# Mutating a minibinder against an FBP domain-containing protein

Our target is an FBP domain-containing protein from Actinomycetes.

Target sequence: MRPLTSEEIRKSFVNCTKSEVRSMVLPNEFDRTKWDELDFLGWRDGKAPNRGYVVLERDDTVLGIGLAANVSSRSRLKKNMCAFCVTTQDLASISLFAARRAGTPGRQGNTVGTYACADLRCCGYVAGTASPSVPQPHETLTTEERAVRMMTNLGRFVDKVLGTA

Starting binder: QSPVPDFDPNDFNPMLNRLYAIVDAGGGDGAIDAVIEEFYDRNRPSAEHLEFLARVLPVALDPSEARILRRFQALVERVRRQ

Folding the sequences together gives this model.
Amino acid sequence: MRPLTSEEIRKSFVNCTKSEVRSMVLPNEFDRTKWDELDFLGWRDGKAPNRGYVVLERDDTVLGIGLAANVSSRSRLKKNMCAFCVTTQDLASISLFAARRAGTPGRQGNTVGTYACADLRCCGYVAGTASPSVPQPHETLTTEERAVRMMTNLGRFVDKVLGTA
Amino acid sequence: QSPVPDFDPNDFNPMLNRLYAIVDAGGGDGAIDAVIEEFYDRNRPSAEHLEFLARVLPVALDPSEARILRRFQALVERVRRQ
Repeated sequence: MRPLTSEEIRKSFVNCTKSEVRSMVLPNEFDRTKWDELDFLGWRDGKAPNRGYVVLERDDTVLGIGLAANVSSRSRLKKNMCAFCVTTQDLASISLFAARRAGTPGRQGNTVGTYACADLRCCGYVAGTASPSVPQPHETLTTEERAVRMMTNLGRFVDKVLGTA
Repeated sequence: QSPVPDFDPNDFNPMLNRLYAIVDAGGGDGAIDAVIEEFYDRNRPSAEHLEFLARVLPVALDPSEARILRRFQALVERVRRQ
């Protein structure tokens, strides 16, 4: 993706309050972000441990989604699948996130849930620049095909948040 | 041609948790199959994508949960014959 400024990122969020955007902590070493290795930018807030963010380009605009991690889990699984990159990870490496829906539904308390890599560093697992927490089952897709699948899955989630699904 | 997923991973994880609840309650294969069929009807994955998911199960499941794997593989076999 193209390099984004802090201002572009903060202005991009469709489901966050002005206070949430103002208090948002960008990724560590943000000025050293390897934008050419990213299909989307995902990170956890360094000061608000239950907060996460995803930022992507869509239709020549910048789109940001704020996420809240659900720390209470009753899952019997020892491993889960990320809904974006389809990486299988141990339980500690997958979180159940909730995103408020954009607009009036979100103000009424409506949310969209997703399982995703707890660190939101899905692009690294697809590219092989980060190691997943467990061995992966055999996959026949190329790295490029896996990136397209990830962005299709993320796009479906974004559509649910926007109410355009 | 770009690969488009024909299943939602957000349907898969809840399916597995429901299957564990059935096994823990002493449920039979019929109850297991009903949950797997609900996932199939909702997602209509291709045989290729079902085979991928069947490779995920041994990684995701406790080895003692062989019943869930066998019932899922029965679905894969049925779809492959279509």

Every structure and outcome here is a computed prediction, unconfirmed by experiment.

## 1. Arg67 to Ala

We begin in the binder's fourth helix, changing Arg67, which has no lasting contact with the target, to Ala. Predicted target engagement improves greatly, and this becomes our parent sequence, the one we build on.

Ala67 makes no lasting contact either. Elsewhere, binder Asn17 gains a hydrogen bond to target Asn80, and binder Tyr20 trades target Arg76 and Leu77 for Lys78 and the Lys79 backbone. The benefit is presumably indirect.

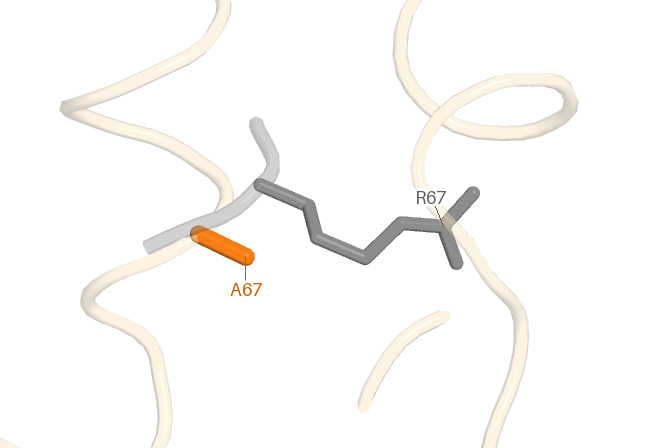
Arg67 to Ala, with the old side chain gray and the new one orange; target residues, blue in these close-ups, are too distant to appear here. In every panel, a dashed line is a polar contact in that particular model; the discussion ignores those that don't recur across predictions.

## 2. Phe52 to Trp

In helix 3, Phe52 rests against target Val86 and Glu139, and we enlarge it to Trp. The modelled interface is much worse than that of the parent sequence, so Phe stays.

Trp keeps target Val86 but exchanges Glu139 for Met81, and the binder shifts. The larger ring probably cannot fit without displacing its surroundings.

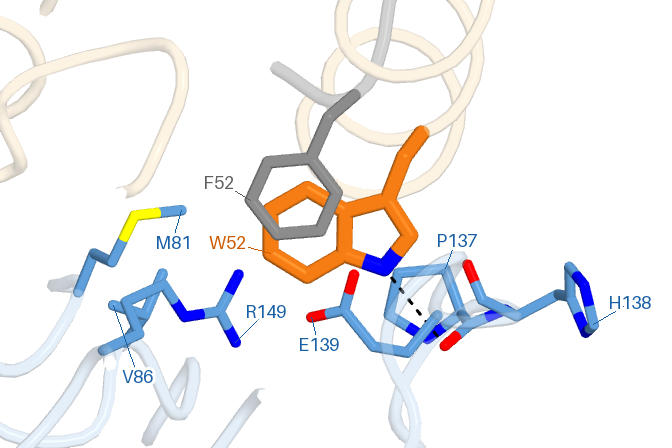
Phe52 to Trp, with target Met81, Val86, Pro137, His138, Glu139 and Arg149.

## 3. Pro5 to Glu

Now take Pro5, which lies against target Arg149 from the binder's opening loop, and make it Glu. What this does to predicted binding is weaken it sharply, so we keep Pro.

Glu touches target Thr152, and its backbone hydrogen-bonds to Arg156, but binder Pro3 comes away from target Leu141 and Glu145. Proline's rigidity may be what holds this loop in place.

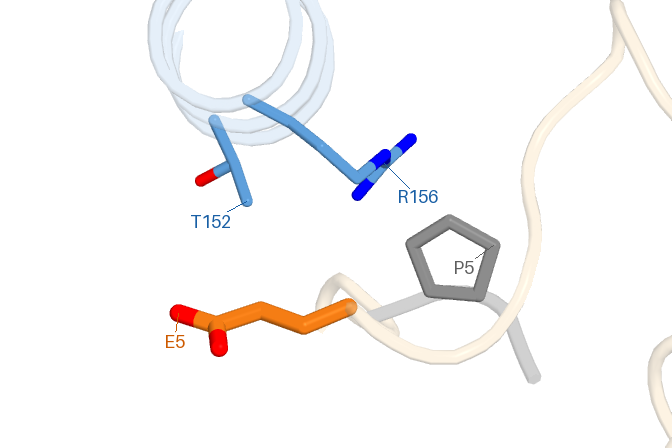
Pro5 to Glu, with the old binder overlaid on the new pose beside target Thr152 and Arg156.

## 4. Ala60 to Phe

Ala60, in helix 3, only grazes target Lys79 and Thr88. We try Phe. Predicted engagement falls far below that of the parent sequence, and Ala remains.

The ring does reach target Lys79, Asn80 and Thr88, yet binder Asn13 loses its packing against target Met81, and the opening loop leaves target Leu141. Added bulk here seems to cost contacts elsewhere.

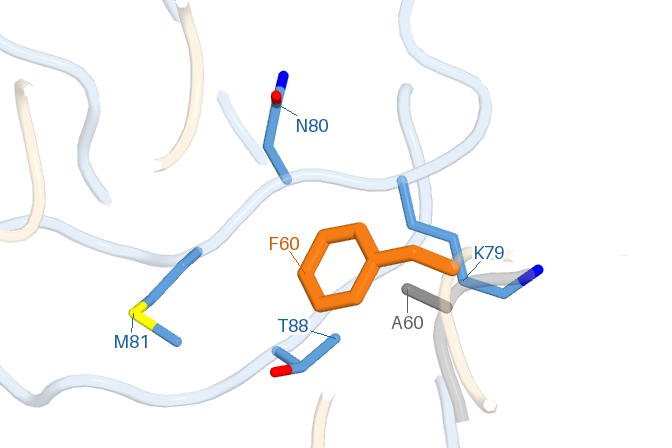
Ala60 to Phe, with target Lys79, Asn80, Met81 and Thr88.

## 5. Val56 to Ser

One turn earlier, Val56 sits against target Met81 and Thr88. We replace it with Ser. The computed interface is far poorer than the parent's, so we retain Val.

Ser merely brushes target Met81, Thr88 and Pro137. A small polar side chain probably leaves this largely nonpolar patch underfilled.

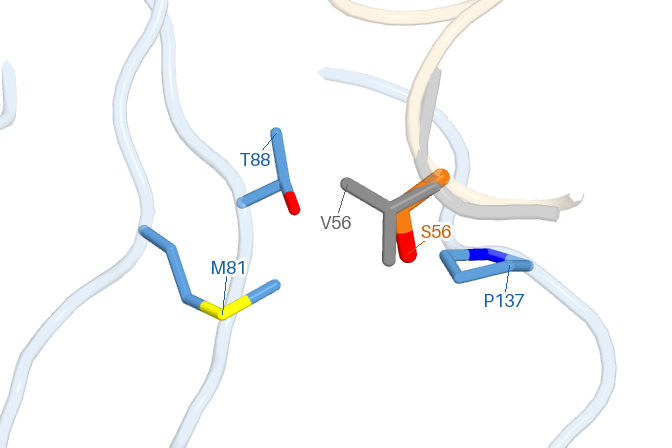
Val56 to Ser, with target Met81, Thr88 and Pro137.

## 6. Pro14 to Glu

Over in helix 1, Pro14 leans on target Tyr115, and we mutate it to Glu. The expected effect on binding is to strengthen it, and Glu14 joins the parent sequence.

In this model Glu has no stable target contact, although binder Asn17 gains a hydrogen bond to target Tyr115. Proline lacks the backbone hydrogen a helix uses for bonding, so removing it may let this helix settle better.

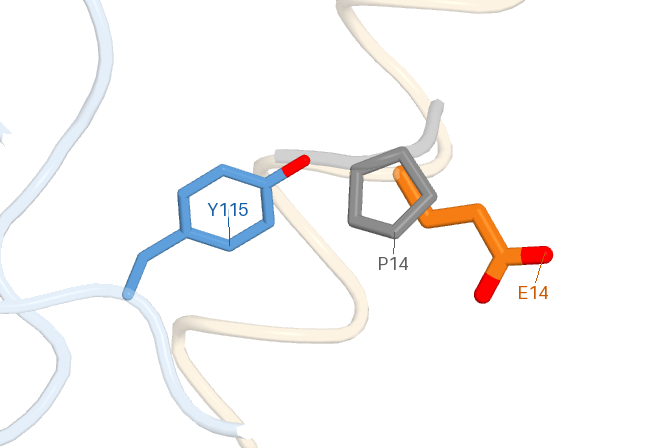
Pro14 to Glu, beside target Tyr115.

## 7. Gln73 to Arg

Back in helix 4, we change Gln73, which has no regular partner on the target, to Arg. Modelled engagement is reduced relative to the parent sequence, so Gln stays.

Arg finds no partner either, while binder Asn17 and Tyr20 lose their hydrogen bonds to target Asn80 and Lys79, respectively. The contacts don't tell us how the effect travels there.

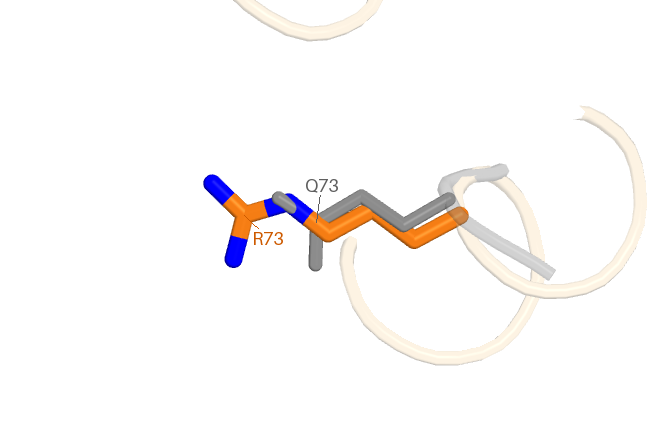
Gln73 to Arg, with no target residue near enough to show.

## 8. Pro58 to Glu

Pro58 sits in helix 3 without any persistent target contact. We make it Glu. The predicted interface is better than the parent's, and we carry Glu58 forward.

Glu also stays off the target. Elsewhere, binder Asp24 replaces Asp62 in a salt bridge to target Lys78, and binder Asn10 and Ala60 gain packing against target Tyr115 and Lys79, respectively. Relieving a helix of proline is a plausible cause, though the added charge could also matter.

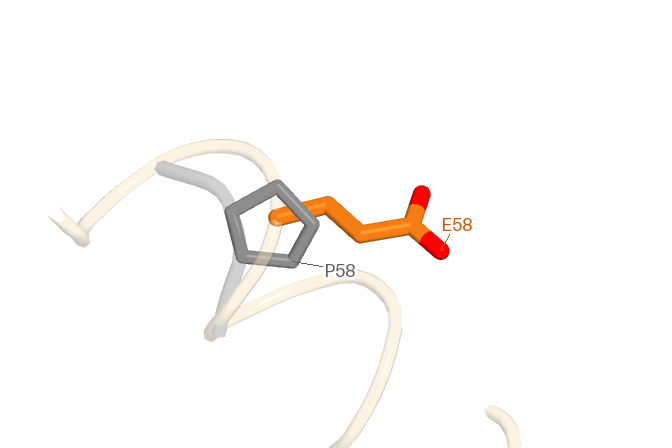
Pro58 to Glu, with no target residue within drawing range.

## 9. Val59 to Thr

Next door, Val59 lies along the target loop of Pro135, Gln136 and Pro137. We substitute Thr. What this does to predicted binding is leave it about as it is, and we stay with Val.

Thr keeps target Pro135 and Gln136 but loses Pro137. Its similar branched shape apparently serves well enough, despite the hydroxyl.

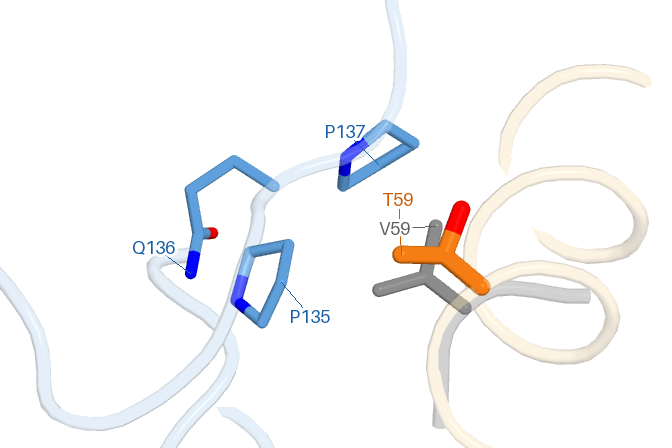
Val59 to Thr, with target Pro135, Gln136 and Pro137.

## 10. Phe12 to Asp

In helix 1, Phe12 presses against target Met81, and we change it to Asp. The effect on computed engagement is a steep drop, so the parent sequence keeps Phe.

Asp still touches target Met81, while binder Pro5 loses target Arg149 and Thr152. Notice that a contact can survive with unsuitable chemistry: a small carboxylate is probably a poor substitute for an aromatic ring against methionine.

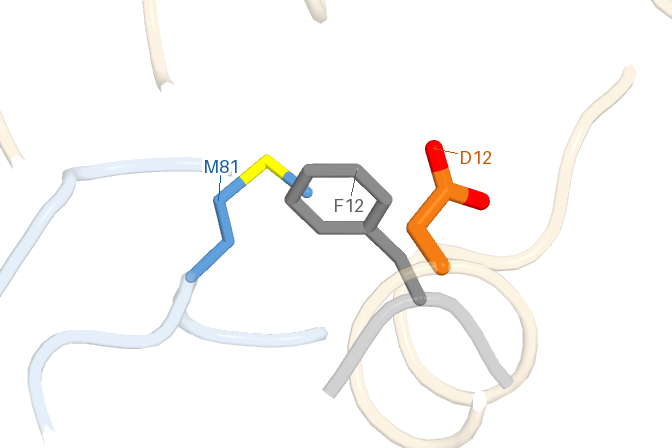
Phe12 to Asp, beside target Met81.

## 11. Glu14 to Trp

We return to Glu14, which in the current parent's model touches and hydrogen-bonds to target Tyr115, and try Trp. The modelled interface is about equal to the parent's, and Glu stays.

Trp holds no consistent target contact, so Glu's hydrogen bond looks dispensable. That fits the idea that the earlier gain came from removing proline.

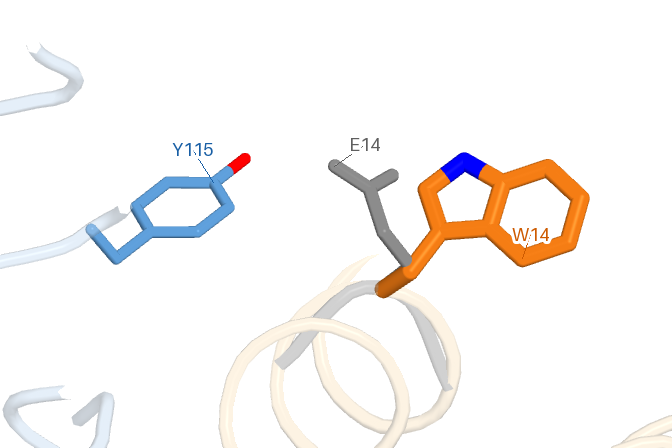
Glu14 to Trp, beside target Tyr115.

## 12. Asn13 to Leu

Its neighbour Asn13 nestles among target Asn80, Met81 and Tyr115 and hydrogen-bonds to the Met81 backbone. We mutate it to Leu. This is predicted to weaken binding greatly, so we keep Asn.

Leu still touches target Met81 and Tyr115, but loses Asn80 and the hydrogen bond. Packing alone apparently cannot replace that polar link.

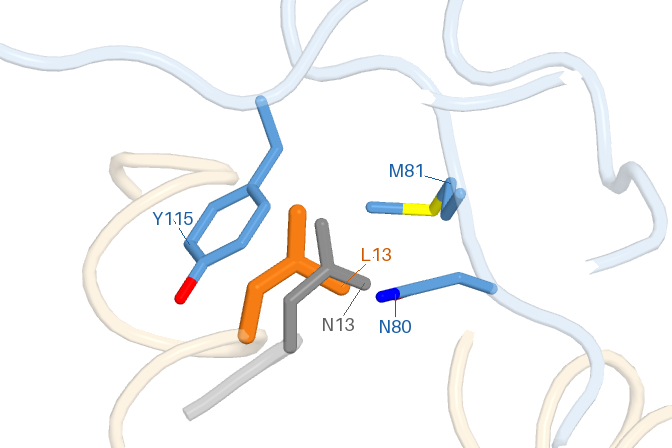
Asn13 to Leu, with target Asn80, Met81 and Tyr115.

## 13. Arg55 to Pro

From helix 3, Arg55 hydrogen-bonds to the backbone of target His138. We put Pro in its place. Predicted engagement is lower than with the parent sequence, and Arg remains.

Pro only skims target Pro137. It gives up the hydrogen bond and may also strain the helix, and this round cannot separate the two.

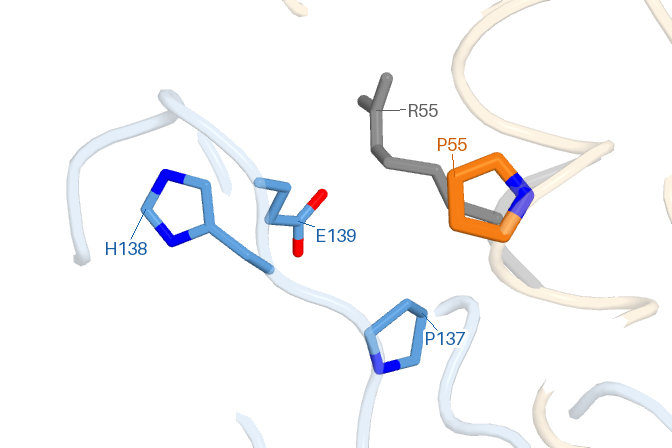
Arg55 to Pro, with target Pro137, His138 and Glu139.

## 14. Glu65 to Arg

Glu65, in a binder loop, forms a salt bridge with target Lys78. We reverse its charge with Arg. The computed interface is roughly as good as the parent's, and we leave Glu in place.

Arg lies against target Lys78 despite their like charges. Perhaps these flexible side chains are wet enough for water to soften both attraction and repulsion.

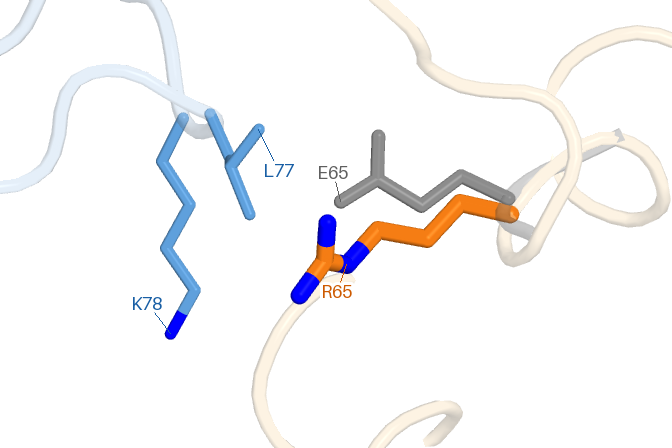
Glu65 to Arg, with target Leu77 and Lys78.

## 15. Asn10 to Leu

Early in helix 1, Asn10 touches target Thr114 and Tyr115, hydrogen-bonding to the first and to the backbone of the second. We try Leu. What this does to expected binding is weaken it, so Asn stays.

Leu rests on target Ala83 and Thr114 and makes neither bond. That loss probably outweighs the hydrogen bonding that binder Asn13 gains with target Asn80.

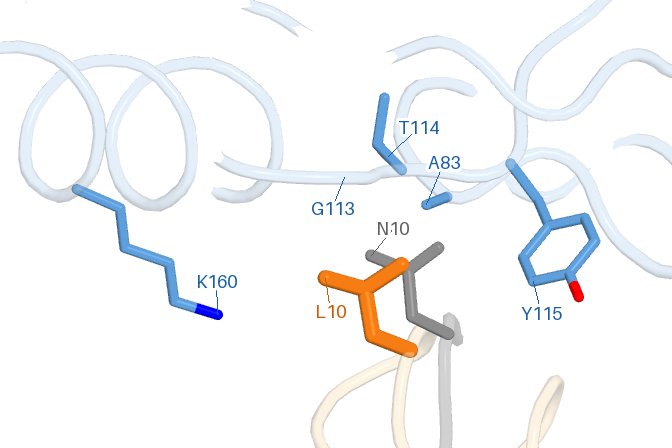
Asn10 to Leu, with target Ala83, Gly113, Thr114, Tyr115 and Lys160.

## 16. Pro3 to Leu

In the opening loop, Pro3 lies against target Leu141 and Glu145. We change it to Leu. Modelled engagement is comparable to that of the parent sequence, which keeps Pro.

Leu meets the same target residues, suggesting that another nonpolar side chain can do this job without proline's ring.

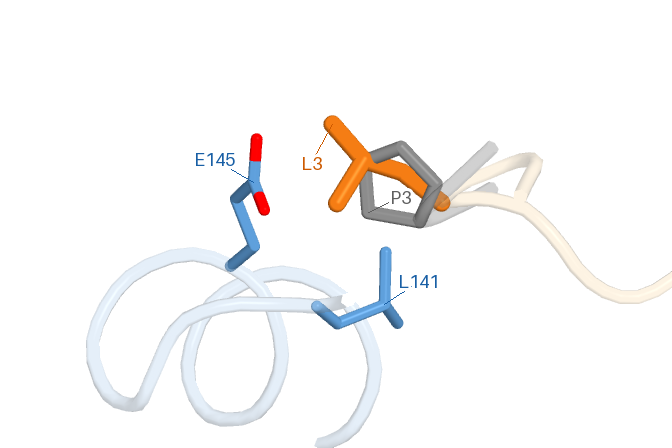
Pro3 to Leu, with target Leu141 and Glu145.

## 17. Pro3 to Glu

We take the same Pro3, against target Leu141 and Glu145, and make it Glu. The predicted interface is much worse than the parent's, so we set this mutation aside.

Glu loses target Leu141 and puts its negative charge beside Glu145, while binder Pro5 loses its backbone hydrogen bond to target Arg156. Since Leu is tolerated, repulsion and lost nonpolar packing are the likely causes.

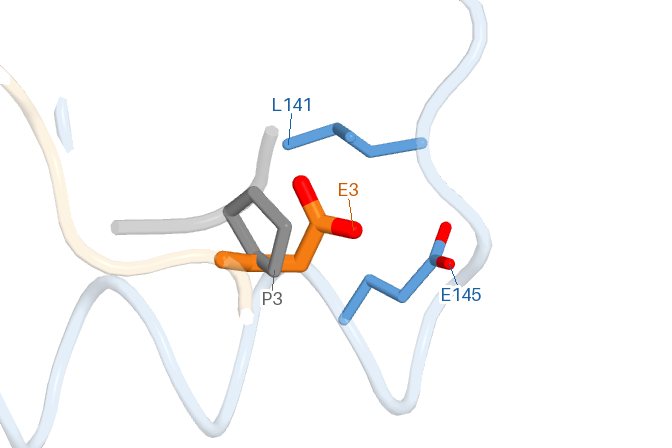
Pro3 to Glu, with target Leu141 and Glu145.

## 18. Asn13 to Asp

We revisit Asn13, with its contacts to target Asn80, Met81 and Tyr115, and substitute Asp. This weakens predicted binding severely, and Asn stays.

Asp hydrogen-bonds to target Asn80 and touches Tyr115, but loses the Met81 backbone. It has nearly the shape of Asn, yet its carboxylate cannot donate a hydrogen bond. Together with the Leu result, this points to the amide as what matters.

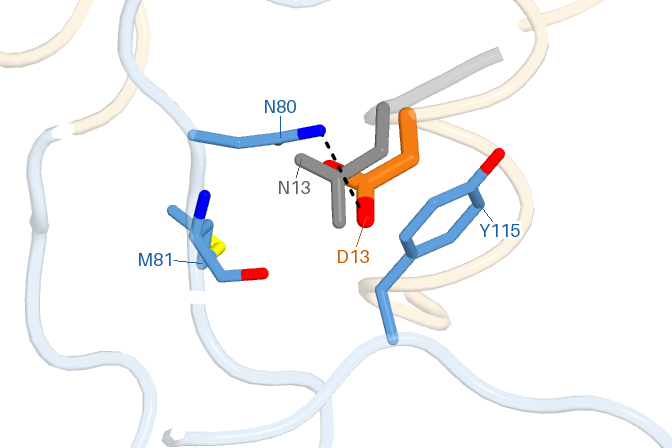
Asn13 to Asp, with target Asn80, Met81 and Tyr115.

## What this target wants

Our best design carries Arg67 to Ala, Pro14 to Glu and Pro58 to Glu, and its interface is confidently modelled and predicted to be far better than the starting one.

Final sequence: QSPVPDFDPNDFNEMLNRLYAIVDAGGGDGAIDAVIEEFYDRNRPSAEHLEFLARVLEVALDPSEAAILRRFQALVERVRRQ

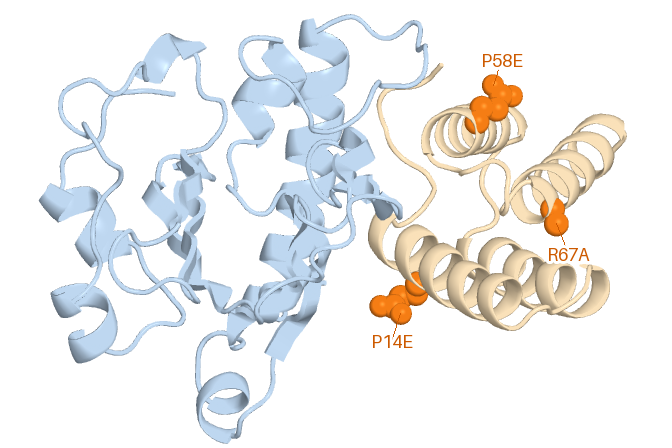
The final complex, with the target pale blue, the binder pale orange and the mutated side chains as orange spheres.

So what do the predictions favor? In binder helix 1, they favor Asn10 and Asn13, whose amides bond to the target backbone at Tyr115 and Met81. Around target Met81, Val86 and Pro137, they favor well-fitted nonpolar side chains: binder Phe12, Phe52 and Val56. They also prefer binder Arg55 reaching the target's His138 backbone, proline at position 5, a nonpolar residue at 3 and a small one at 60. Positions 59 and 65 tolerate the changes tried.

The gains themselves appear indirect, coming from Ala at binder position 67 and from replacing the helical prolines at 14 and 58. The predictions argue against extra bulk at 52 or 60, Ser at 56, Pro at 55, Arg at 73, Leu at 10 or 13, and acidic side chains at 3, 5, 12 or 13.